Biochemist: The target is a DUF3795 domain-containing protein from a Candidatus Acetothermia bacterium.

Target sequence: MDARAHVQRGPGNVRGLTQDPCNLCGKKGERRCPALDRWICSTCCGKERGRTIRCLPDCPYLLEAEARWRERRSRELQEAWAAWEKKNPELPWSYIWALGEILATFLHKNFATDAEVEQALSDLDQALSPIVIISAAPSPLGKTLSAALVPLVREGKADGEKLRQAARALGEWLSSWRIPEDNRRFVRALLGTFPPQKEEPSLIIRP

Starting nanobody, numbered sequentially along the chain: QVQLQESGGGLVQPGGSLRLSCAASGTSGRTATMGWYRQAPGKERELVASITFFGITKYAESVEGRFTISRDNVKNTLYLQMNSLKPEDTAMYYCRDVYSNSWGQGTQVTVSS

The predicted pose of the binder on its target:
């Protein structure tokens, strides 16, 4: 099926422009993908998320899909964390939990795949190594994570070996979640464990 | 599950100071981000300050510069140093462990002349 592109019209105050066919499959376009700046059907949006589409983290379609996934699987997520902690009581759990929180805080604002998070955890472990290692440049996520955490270790605010142990443990647990069909399975689980914290909606505006 | 106990509240004159403490017990691994919240009579509970396990802090605008949140990860204790207290700071103050959604029972702070 040939894709037919209709001219996107944004003449300021005029609305009602026709939708273009899906840019990926040529069927009816249902939504405008912010990352591609093109019309796309819901099937292609879901299928290509994190594969051929690097979604914007504030995309409403991404956020809605992740919220539904989280709601349906929240008990499974809680049980998985609890089971992992129960089986491995010797790990530095305060560090693991804190690292997961920091990752989730970043991932609520920045799109990433499971592979990218796994690499970022490896980059952090290397950045905290007491031995100078000549290696490939760290990933963008790895740089961001290290920039947030390495100074805390240098300032004595965090134990470097515990943080390295946490990064390795979380990376190994991440690897156990991965399946070829879903390159964001762990990321969604992590975002479900640490959902964005609403400021109390009861802030001073309600008596 | 984390159990939280606040202390340090009381009656103080405007311009005075108090230091609140919150002892955490019951779990070793779930106290990543903690916070102080307050609720004045007839008002909704509001965030006062929060601190991550690694010491990154956030403050409500109404208390910035006057209040200091801190934590001792060895003692599992959260603190709130409140300086330059105002009558509008009068409230019940609660300690919270964010991701376990555990709350203490609260400690009353009253600022009155």
């Amino acid at each position: 099926m040939d894709a037919r592109a209709h001219v996107q019209r944004g003449p300021g105050n005029v609305r009602g422009l026709t939708q273009d066919p899906c840019n990926l499959c040529g069927k009816k376009g249902e939504r405008r993908c912010p990352a591609l700046d093109r019309w796309i059907c819901s099937t292609c949006c879901g299928k290509e998320r994190g594969r051929t589409i690097r979604c914007l983290p504030d995309c409403p379609y991404l956020l809605e899909a992740e919220a539904r996934w989280r709601e349906r699987r929240s008990r499974e997520l809680q049980e998985a964390w609890a089971a992992w902690e129960k089986k491995n009581p010797e790990l530095p759990w305060s560090y693991i939990w804190a690292l997961g929180e920091i990752l989730a805080t970043f991932l609520h604002k920045n799109f990433a795949t499971d592979a990218e998070v796994e690499q970022a955890l490896s980059d952090l472990d290397q950045a905290l190594s007491p031995i100078v290692i000549i290696s490939a440049a760290p990933s963008p996520l790895g740089k961001t994570l290290s920039a947030a955490l390495v100074p805390l270790v240098r300032e004595g605010k965090a134990d470097g070996e515990k943080l390295r142990q946490a990064a390795r443990a979380l990376g190994e647990w991440l690897s156990s979640w991965r399946i070829p069909e879903d390159n964001r399975r762990f990321v969604r689980a992590l975002l479900g464990t640490f959902p964005p914290q609403k400021e109390e909606p009861s802030l001073i505006i309600r008596p | 599950q984390v159990q939280l106990q606040e202390s340090g509240g009381g009656l103080v004159q405007p311009g005075g100071s108090l230091r609140l403490s919150c002892a955490a017990s019951g779990t070793s691994g779930r106290t990543a981000t903690m916070g102080w919240y307050r609720q004045a009579p007839g008002k909704e509970r509001e965030l006062v300050a929060s601190i991550t396990f690694f010491g990154i802090t956030k403050y409500a605008e109404s208390v910035e510069g006057r209040f200091t949140i801190s934590r001792d990860n060895v003692k599992n204790t959260l603190y709130l140093q409140m300086n330059s207290l105002k009558p509008e700071d009068t409230a019940m103050y609660y300690c919270r462990d964010v991701y376990s959604n555990s709350w203490g029972q609260g400690t009353q702070v009253t600022v009155s002349s």

Structural biologist: All the structures and binding effects here are computed, not measured.

Biochemist: How would you describe the predicted impact of A32V/I56V/N101Y on binding?

Structural biologist: Positive, most likely, so this variant becomes the working design. In the binder's CDR1, A32 rests against the target's E101, while the larger valine also reaches W97 and F194, aromatic neighbours that suit a hydrophobic side chain. V56 in CDR2 only grazes the target's I205 and R206, and position 101 in CDR3 makes no lasting contact either way. The binder also gains a hydrogen bond from Y99 to the target's E101 and a salt bridge from E64 to the target's R206. V32 is a plausible contributor, but the substitutions cannot be separated.

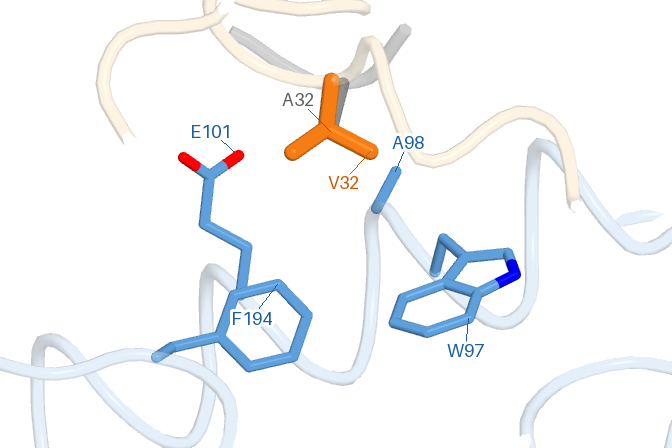
A32V is shown with the old side chain in gray, the new one in orange, and the target's W97, A98, E101 and F194 in blue. The close-ups each come from a single predicted structure, whose polar contacts are dashed; a bond that most other predictions lack is treated as absent in the text.

Biochemist: Is the binder predicted to bind the target better with G55E?

Structural biologist: No, about the same, so G55 stays. Neither glycine nor glutamate at this CDR2 position holds a contact with the target, leaving the new charge without a partner. The binder's T57, E61 and E64 lose polar links to the target's S202 and R206, apparently at little cost.

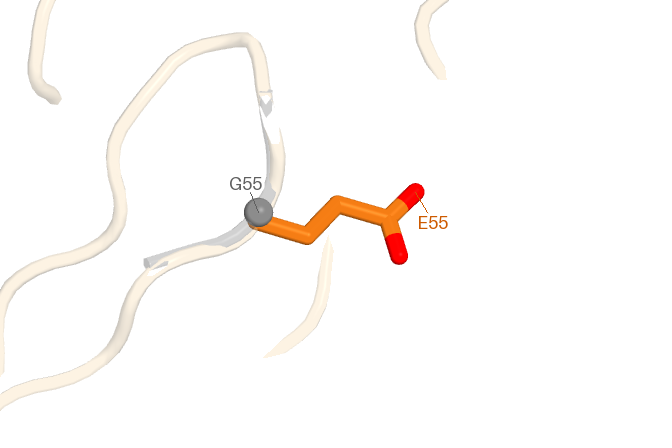
G55E is shown with no target residue close enough to be drawn.

Biochemist: True or false: Y99I would boost the binder's predicted affinity.

Structural biologist: False; predicted affinity goes down, and we keep Y99. This CDR3 tyrosine hydrogen-bonds to the target's E101 and Q197 and lies against F194 and P195. Isoleucine finds some hydrophobic contact with the target's W97 and F194, but it is shorter and cannot form side-chain hydrogen bonds. The site seems to need more than a greasy residue.

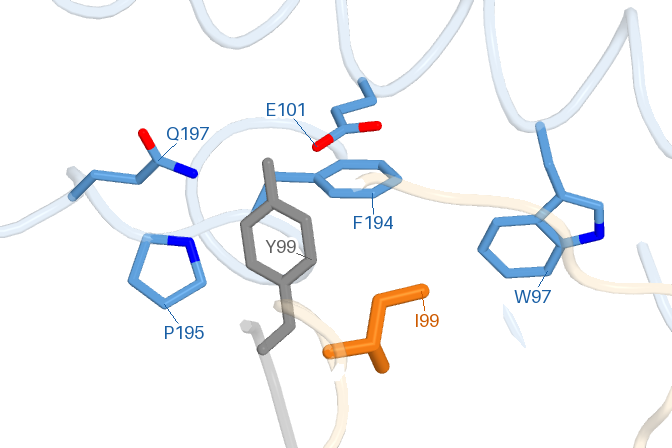
Y99I is shown with the target's W97, E101, F194, P195 and Q197.

Biochemist: What effect on binding do you expect from G29S?

Structural biologist: A positive one, and S29 joins the working design. Glycine at this CDR1 position just brushes the target's W97, whereas serine offers a hydroxyl that hydrogen-bonds to E85 on a target helix. A small donor suits that carboxylate and may explain the gain, even though the binder's T57 and K58 lose contacts elsewhere.

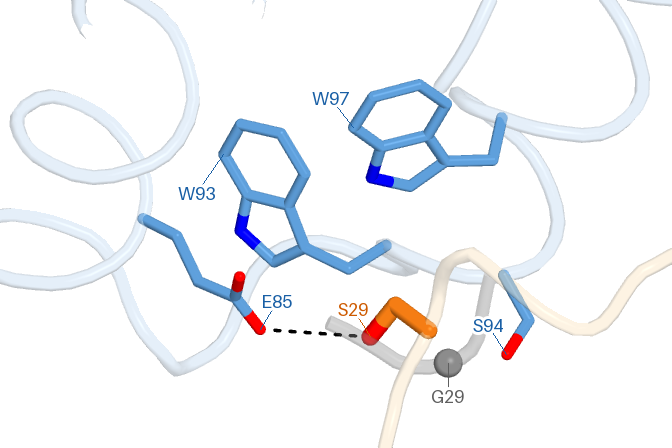
G29S is shown with the target's E85, W93, S94 and W97.

Biochemist: Does the modelled binding improve with S29Y?

Structural biologist: No, it gets worse, so serine remains. The hydrogen bond to the target's E85 disappears, and tyrosine settles on nothing in its place. It has a hydroxyl too, but at the far end of a bulky ring, probably too far out to serve the same partner.

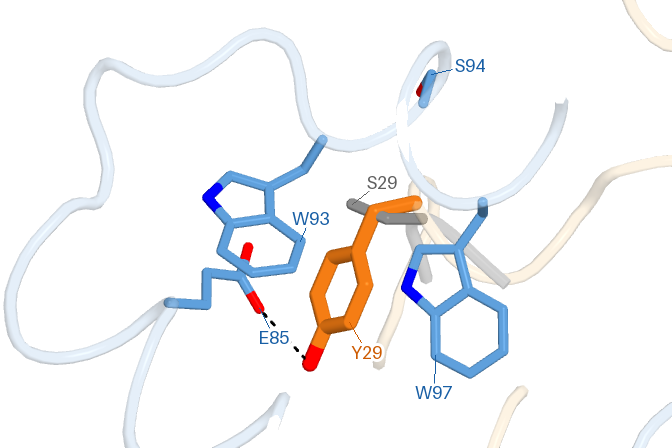
S29Y is shown with the target's E85, W93, S94 and W97.

Biochemist: True or false: G55F should raise the computed affinity.

Structural biologist: False; it stays level, and the working design is unchanged. Phenylalanine leans on K157 in a target loop, where glycine had no stable contact. A ring can lie along a lysine's hydrocarbon stretch, but here that seems to add little. With glutamate also neutral, binder position 55 looks tolerant.

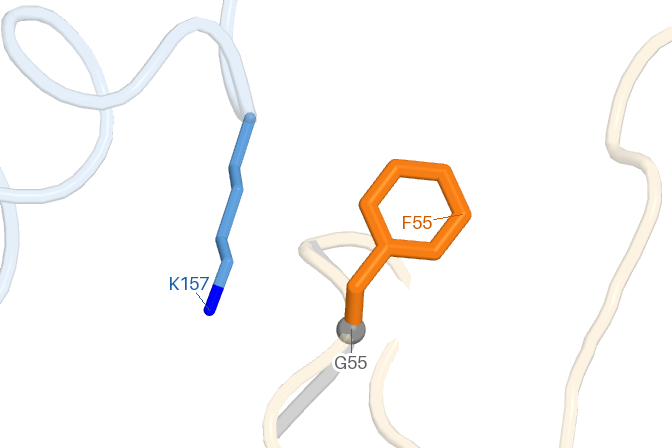
G55F is shown with the target's K157.

Biochemist: How would you describe the predicted impact of F53N?

Structural biologist: Strongly negative, so we retain F53. In CDR2, its ring sits against S94, Y95 and A98 on a target helix. Asparagine trades that packing for a hydrogen bond to the backbone of S94, and the binder's R30 picks up another to the backbone of the target's T193. Neither appears to compensate, which suggests that this patch needs covering by a broad, largely nonpolar side chain.

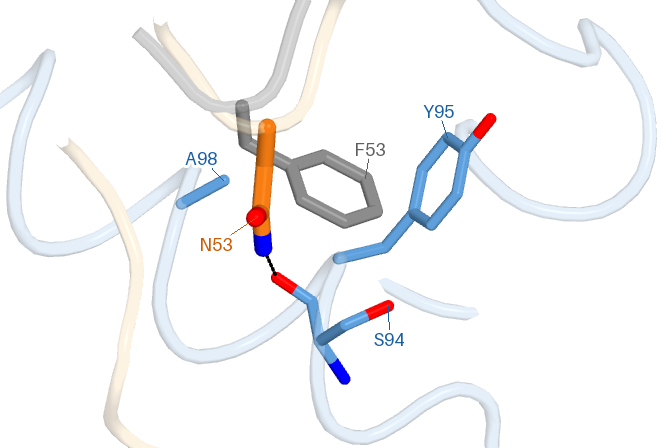
F53N is shown with the target's S94, Y95 and A98.

Biochemist: Is binding expected to be better with T33H/Y99W?

Structural biologist: No, about the same, and neither is carried forward. Histidine in CDR1 preserves threonine's hydrogen bond to the target's E101 and also presses against that residue. Tryptophan reproduces tyrosine's hydrogen bond to E101 and its packing with the target's F194, P195 and Q197. Both replacements can donate to a carboxylate, so this looks like an even exchange, though opposing effects could be cancelling.

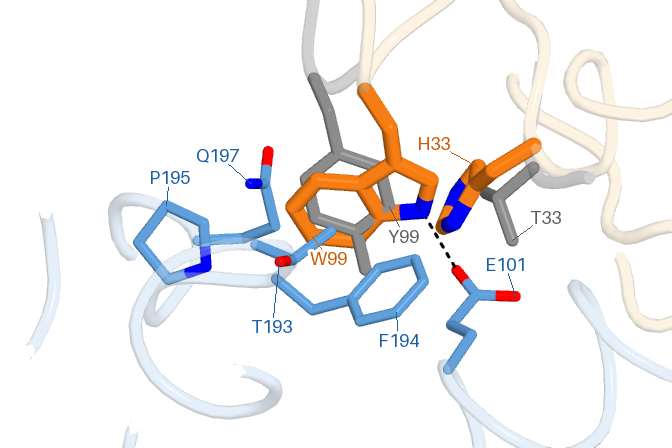
Y99W and T33H are shown with the target's E101, T193, F194, P195 and Q197.

Biochemist: True or false: V98L/Y101G would strengthen the modelled binding.

Structural biologist: False; it weakens, and both CDR3 substitutions are dropped. The binder's V98 rests on the target's Q197, which leucine hardly reaches despite being longer. Binder position 101 has no persistent contact as tyrosine or glycine. Poorer packing or a more flexible loop could be responsible, but the contacts do not settle which.

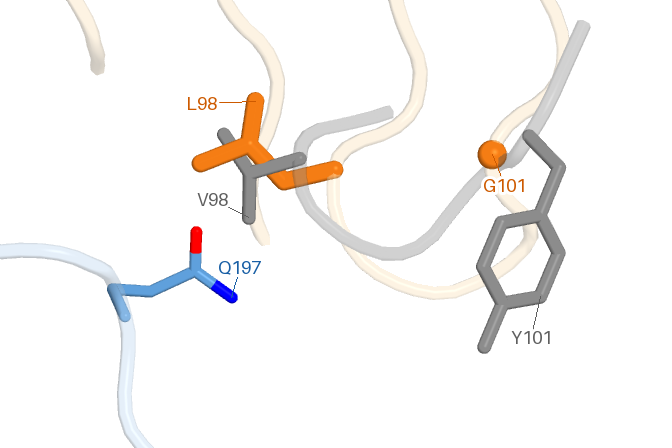
V98L and Y101G are shown with the target's Q197.

Biochemist: What impact is predicted for F54L/Y99D?

Structural biologist: A large negative one, so the working design stands. F54 in CDR2 fills a hydrophobic pocket formed by the target's Y95, A98, I102, L149, L152 and A158. Leucine reaches only I102, A148 and L149, and the binder shifts, with its F53 moving onto the target's L149 and L152. Meanwhile, aspartate at binder position 99 puts a negative charge beside the target's E101, where tyrosine donated a hydrogen bond. An underfilled pocket and charge repulsion could both contribute.

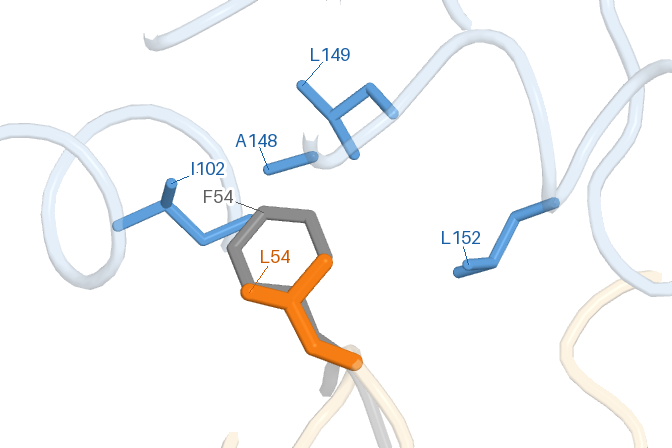
F54L is shown with the target's I102, A148, L149 and L152, the old binder being laid onto the new pose.

Biochemist: Does the binder bind better with S29A/Y59E, according to the predictions?

Structural biologist: No, worse, and we take neither. Alanine lacks the hydroxyl that bonded to the target's E85. In CDR2, Y59 only skims the target's S202 and L203, while glutamate makes a backbone hydrogen bond with I204 and a salt bridge with R206. Those look attractive, yet the pair loses ground. Losing serine may be the cause, as with S29Y, but the effect of Y59E alone is unknown.

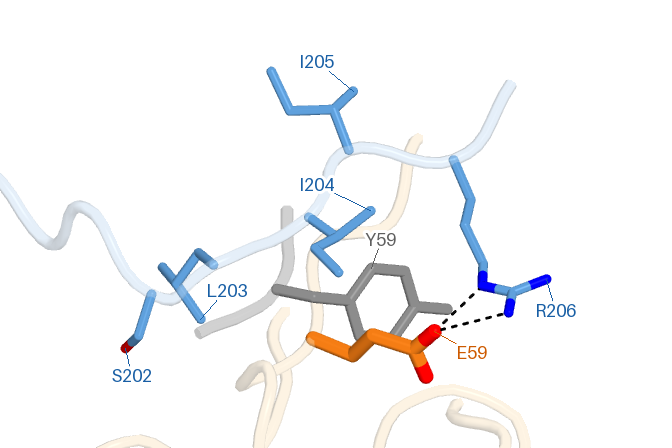
Y59E is shown with the target's S202, L203, I204, I205 and R206.

Biochemist: True or false: S29A/F54K/Y99F would increase the expected affinity.

Structural biologist: False; it falls sharply, and the variant is set aside. The binder adopts a different pose. Its A29 loses the bond to the target's E85, and its K54 leaves the hydrophobic pocket, plausibly because burying a charge is costly. The binder's F99 moves away from the target's E101 and occupies that very pocket, against Y95, I102, L149 and their neighbours. That hints at how well the pocket suits an aromatic ring.

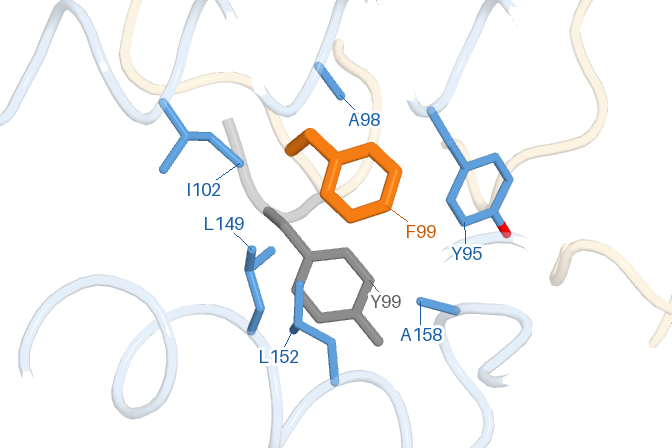
Y99F is shown with the target's Y95, A98, I102, L149, L152 and A158, the old binder being laid onto the new pose.

Biochemist: How would you describe the computed impact of S28T/F53Y?

Structural biologist: Positive, most likely, and both enter the working design. Position 28 in CDR1 has no regular contact before or after. Y53 keeps phenylalanine's packing on the target's S94, Y95 and A98, preserving the ring that asparagine lacked, though no hydrogen bond shows up for its hydroxyl. The binder's T57 regains a hydrogen bond to the backbone of the target's R206. These modest differences do not clearly explain the gain or assign it to either substitution.

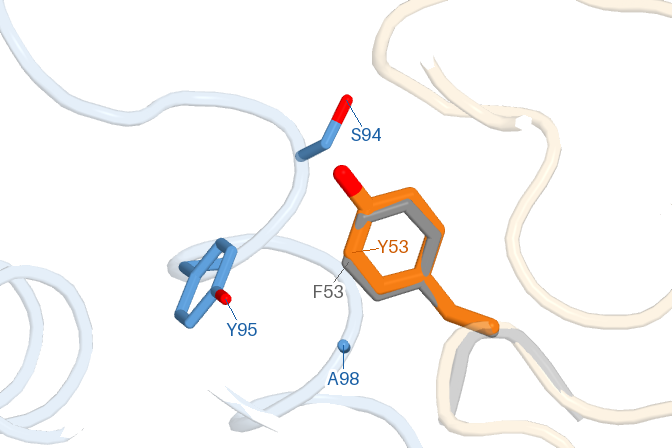
F53Y is shown with the target's S94, Y95 and A98.

Biochemist: Is the binder predicted to do better with R30F/V32S/Y99T?

Structural biologist: No, far worse, so nothing changes. The variant cannot be placed on the target with confidence, so I can only say what is removed. In the working design, R30 hydrogen-bonds to the target's Q78 and lies on W97, V32 sits against W97, A98 and E101, and Y99 bonds to E101. Phenylalanine cannot replace arginine's hydrogen bond, and serine and threonine offer less packing surface. Disturbing these neighbouring contacts together may leave too little to hold the binder.

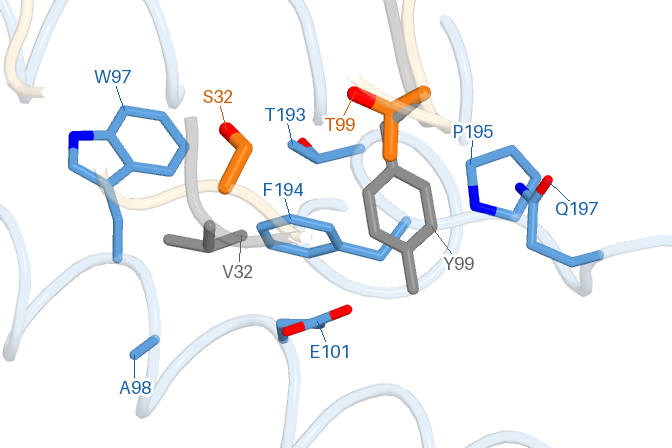
Y99T and V32S are shown with the target's W97, A98, E101, T193, F194, P195 and Q197, the variant being laid onto the earlier design's pose.

Biochemist: True or false: T57D/Y99Q would boost predicted affinity.

Structural biologist: False; it drops a long way, and both are discarded. Aspartate in CDR2 retains threonine's backbone pairing with the target's R206 and swaps the side-chain hydrogen bond for a salt bridge. Glutamine still touches the target's F194 and bonds to the backbone of P195, but abandons E101. Given the result with Y99I, I suspect the loss of the tyrosine, although T57D could contribute too.

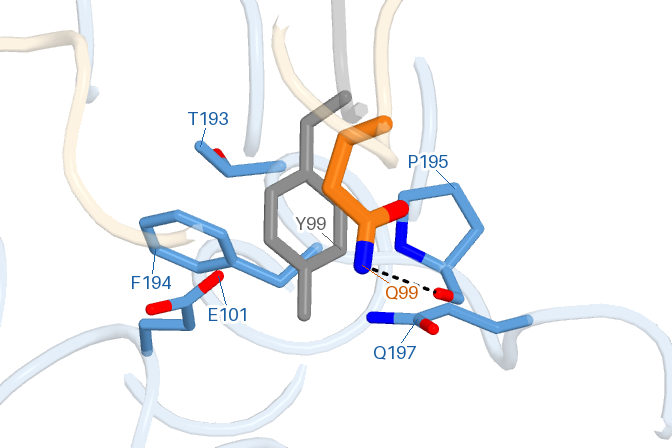
Y99Q is shown with the target's E101, T193, F194, P195 and Q197.

Biochemist: What effect do you expect from Y53H/G55E/Y99W?

Structural biologist: A strongly negative one, so we stay with the working design. Histidine still lies on the target's Y95 and A98 and now hydrogen-bonds to S94. The binder's E55 just grazes the target's K157, and its W99 maintains the bond to the target's E101. Since G55E and Y99W appeared in neutral variants earlier, suspicion falls on the smaller, more polar ring at position 53. That would fit F53N, but the contacts alone do not explain so large a loss.

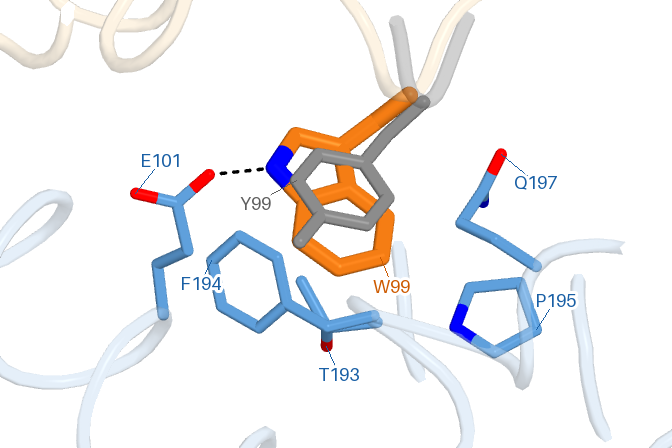
Y99W is shown with the target's E101, T193, F194, P195 and Q197.

Biochemist: Does modelled binding get better with Y99F alone?

Structural biologist: No, worse, so tyrosine stays. Phenylalanine packs in much the same place, against the target's E101, F194, P195 and Q197, but cannot hydrogen-bond to E101. Because the substitution removes only the hydroxyl, this is the clearest sign that the bond matters in addition to the ring. It also fits the tolerance of tryptophan, which carries its own donor.

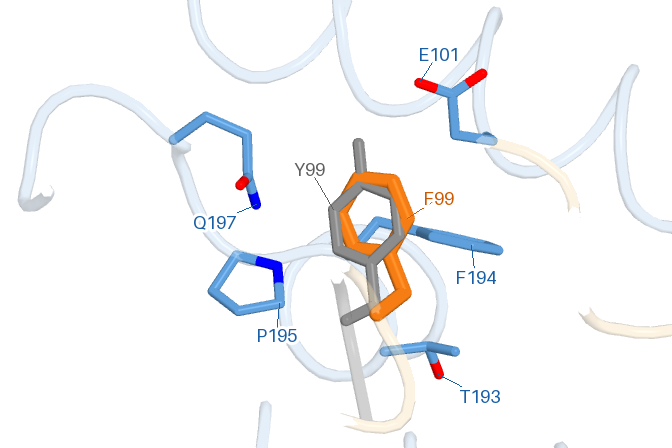
Y99F is shown with the target's E101, T193, F194, P195 and Q197.

Biochemist: Which design comes out best overall?

Structural biologist: The one carrying S28T/G29S/A32V/F53Y/I56V/N101Y. It is predicted to bind far better than the starting nanobody, with a confidently modelled interface.

Final sequence: QVQLQESGGGLVQPGGSLRLSCAASGTTSRTVTMGWYRQAPGKERELVASITYFGVTKYAESVEGRFTISRDNVKNTLYLQMNSLKPEDTAMYYCRDVYSYSWGQGTQVTVSS

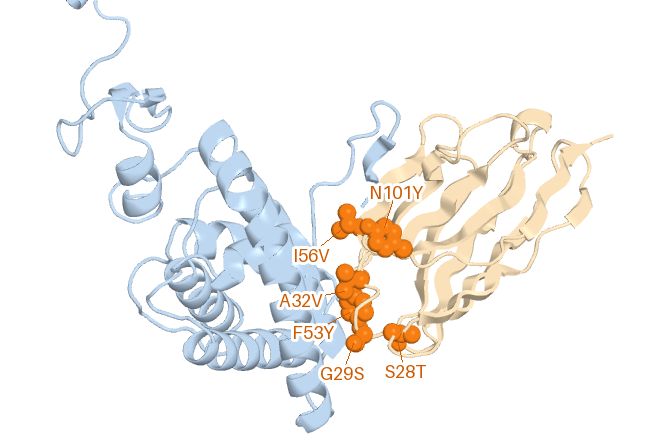
The whole final complex is shown with the target in pale blue, the binder in pale orange, and the side chains that differ from the start as orange spheres.

Biochemist: So what does this target want from a binder?

Structural biologist: The predictions favor aromatic residues at binder positions 53, 54 and 99. Position 53 suits tyrosine or phenylalanine over the target's S94, Y95 and A98. F54 fills the pocket around the target's I102, L149 and L152, although its replacements appear only in combinations. Position 99 does best with a ring that also donates a hydrogen bond to the target's E101, meaning tyrosine or possibly tryptophan.

In CDR1, the favored design has V32 against the target's W97, T33 bonding to E101, and R30 reaching Q78 and W97. Serine is preferred at binder position 29, though in the final model it rests on the target's W93 instead of bonding to E85, so the reason is uncertain. The binder's T57, Y59 and E61 pair backbone to backbone with the target's S202 to R206 stretch, and its E64 forms a salt bridge with R206.

The predictions argue against smaller polar residues at binder position 53, a charge or a smaller side chain at 54, a bulky ring at 29, and an acid or loss of the ring or donor at 99. Position 55 offers little to gain, and new salt bridges to the target's R206 do not rescue variants that give up contacts elsewhere.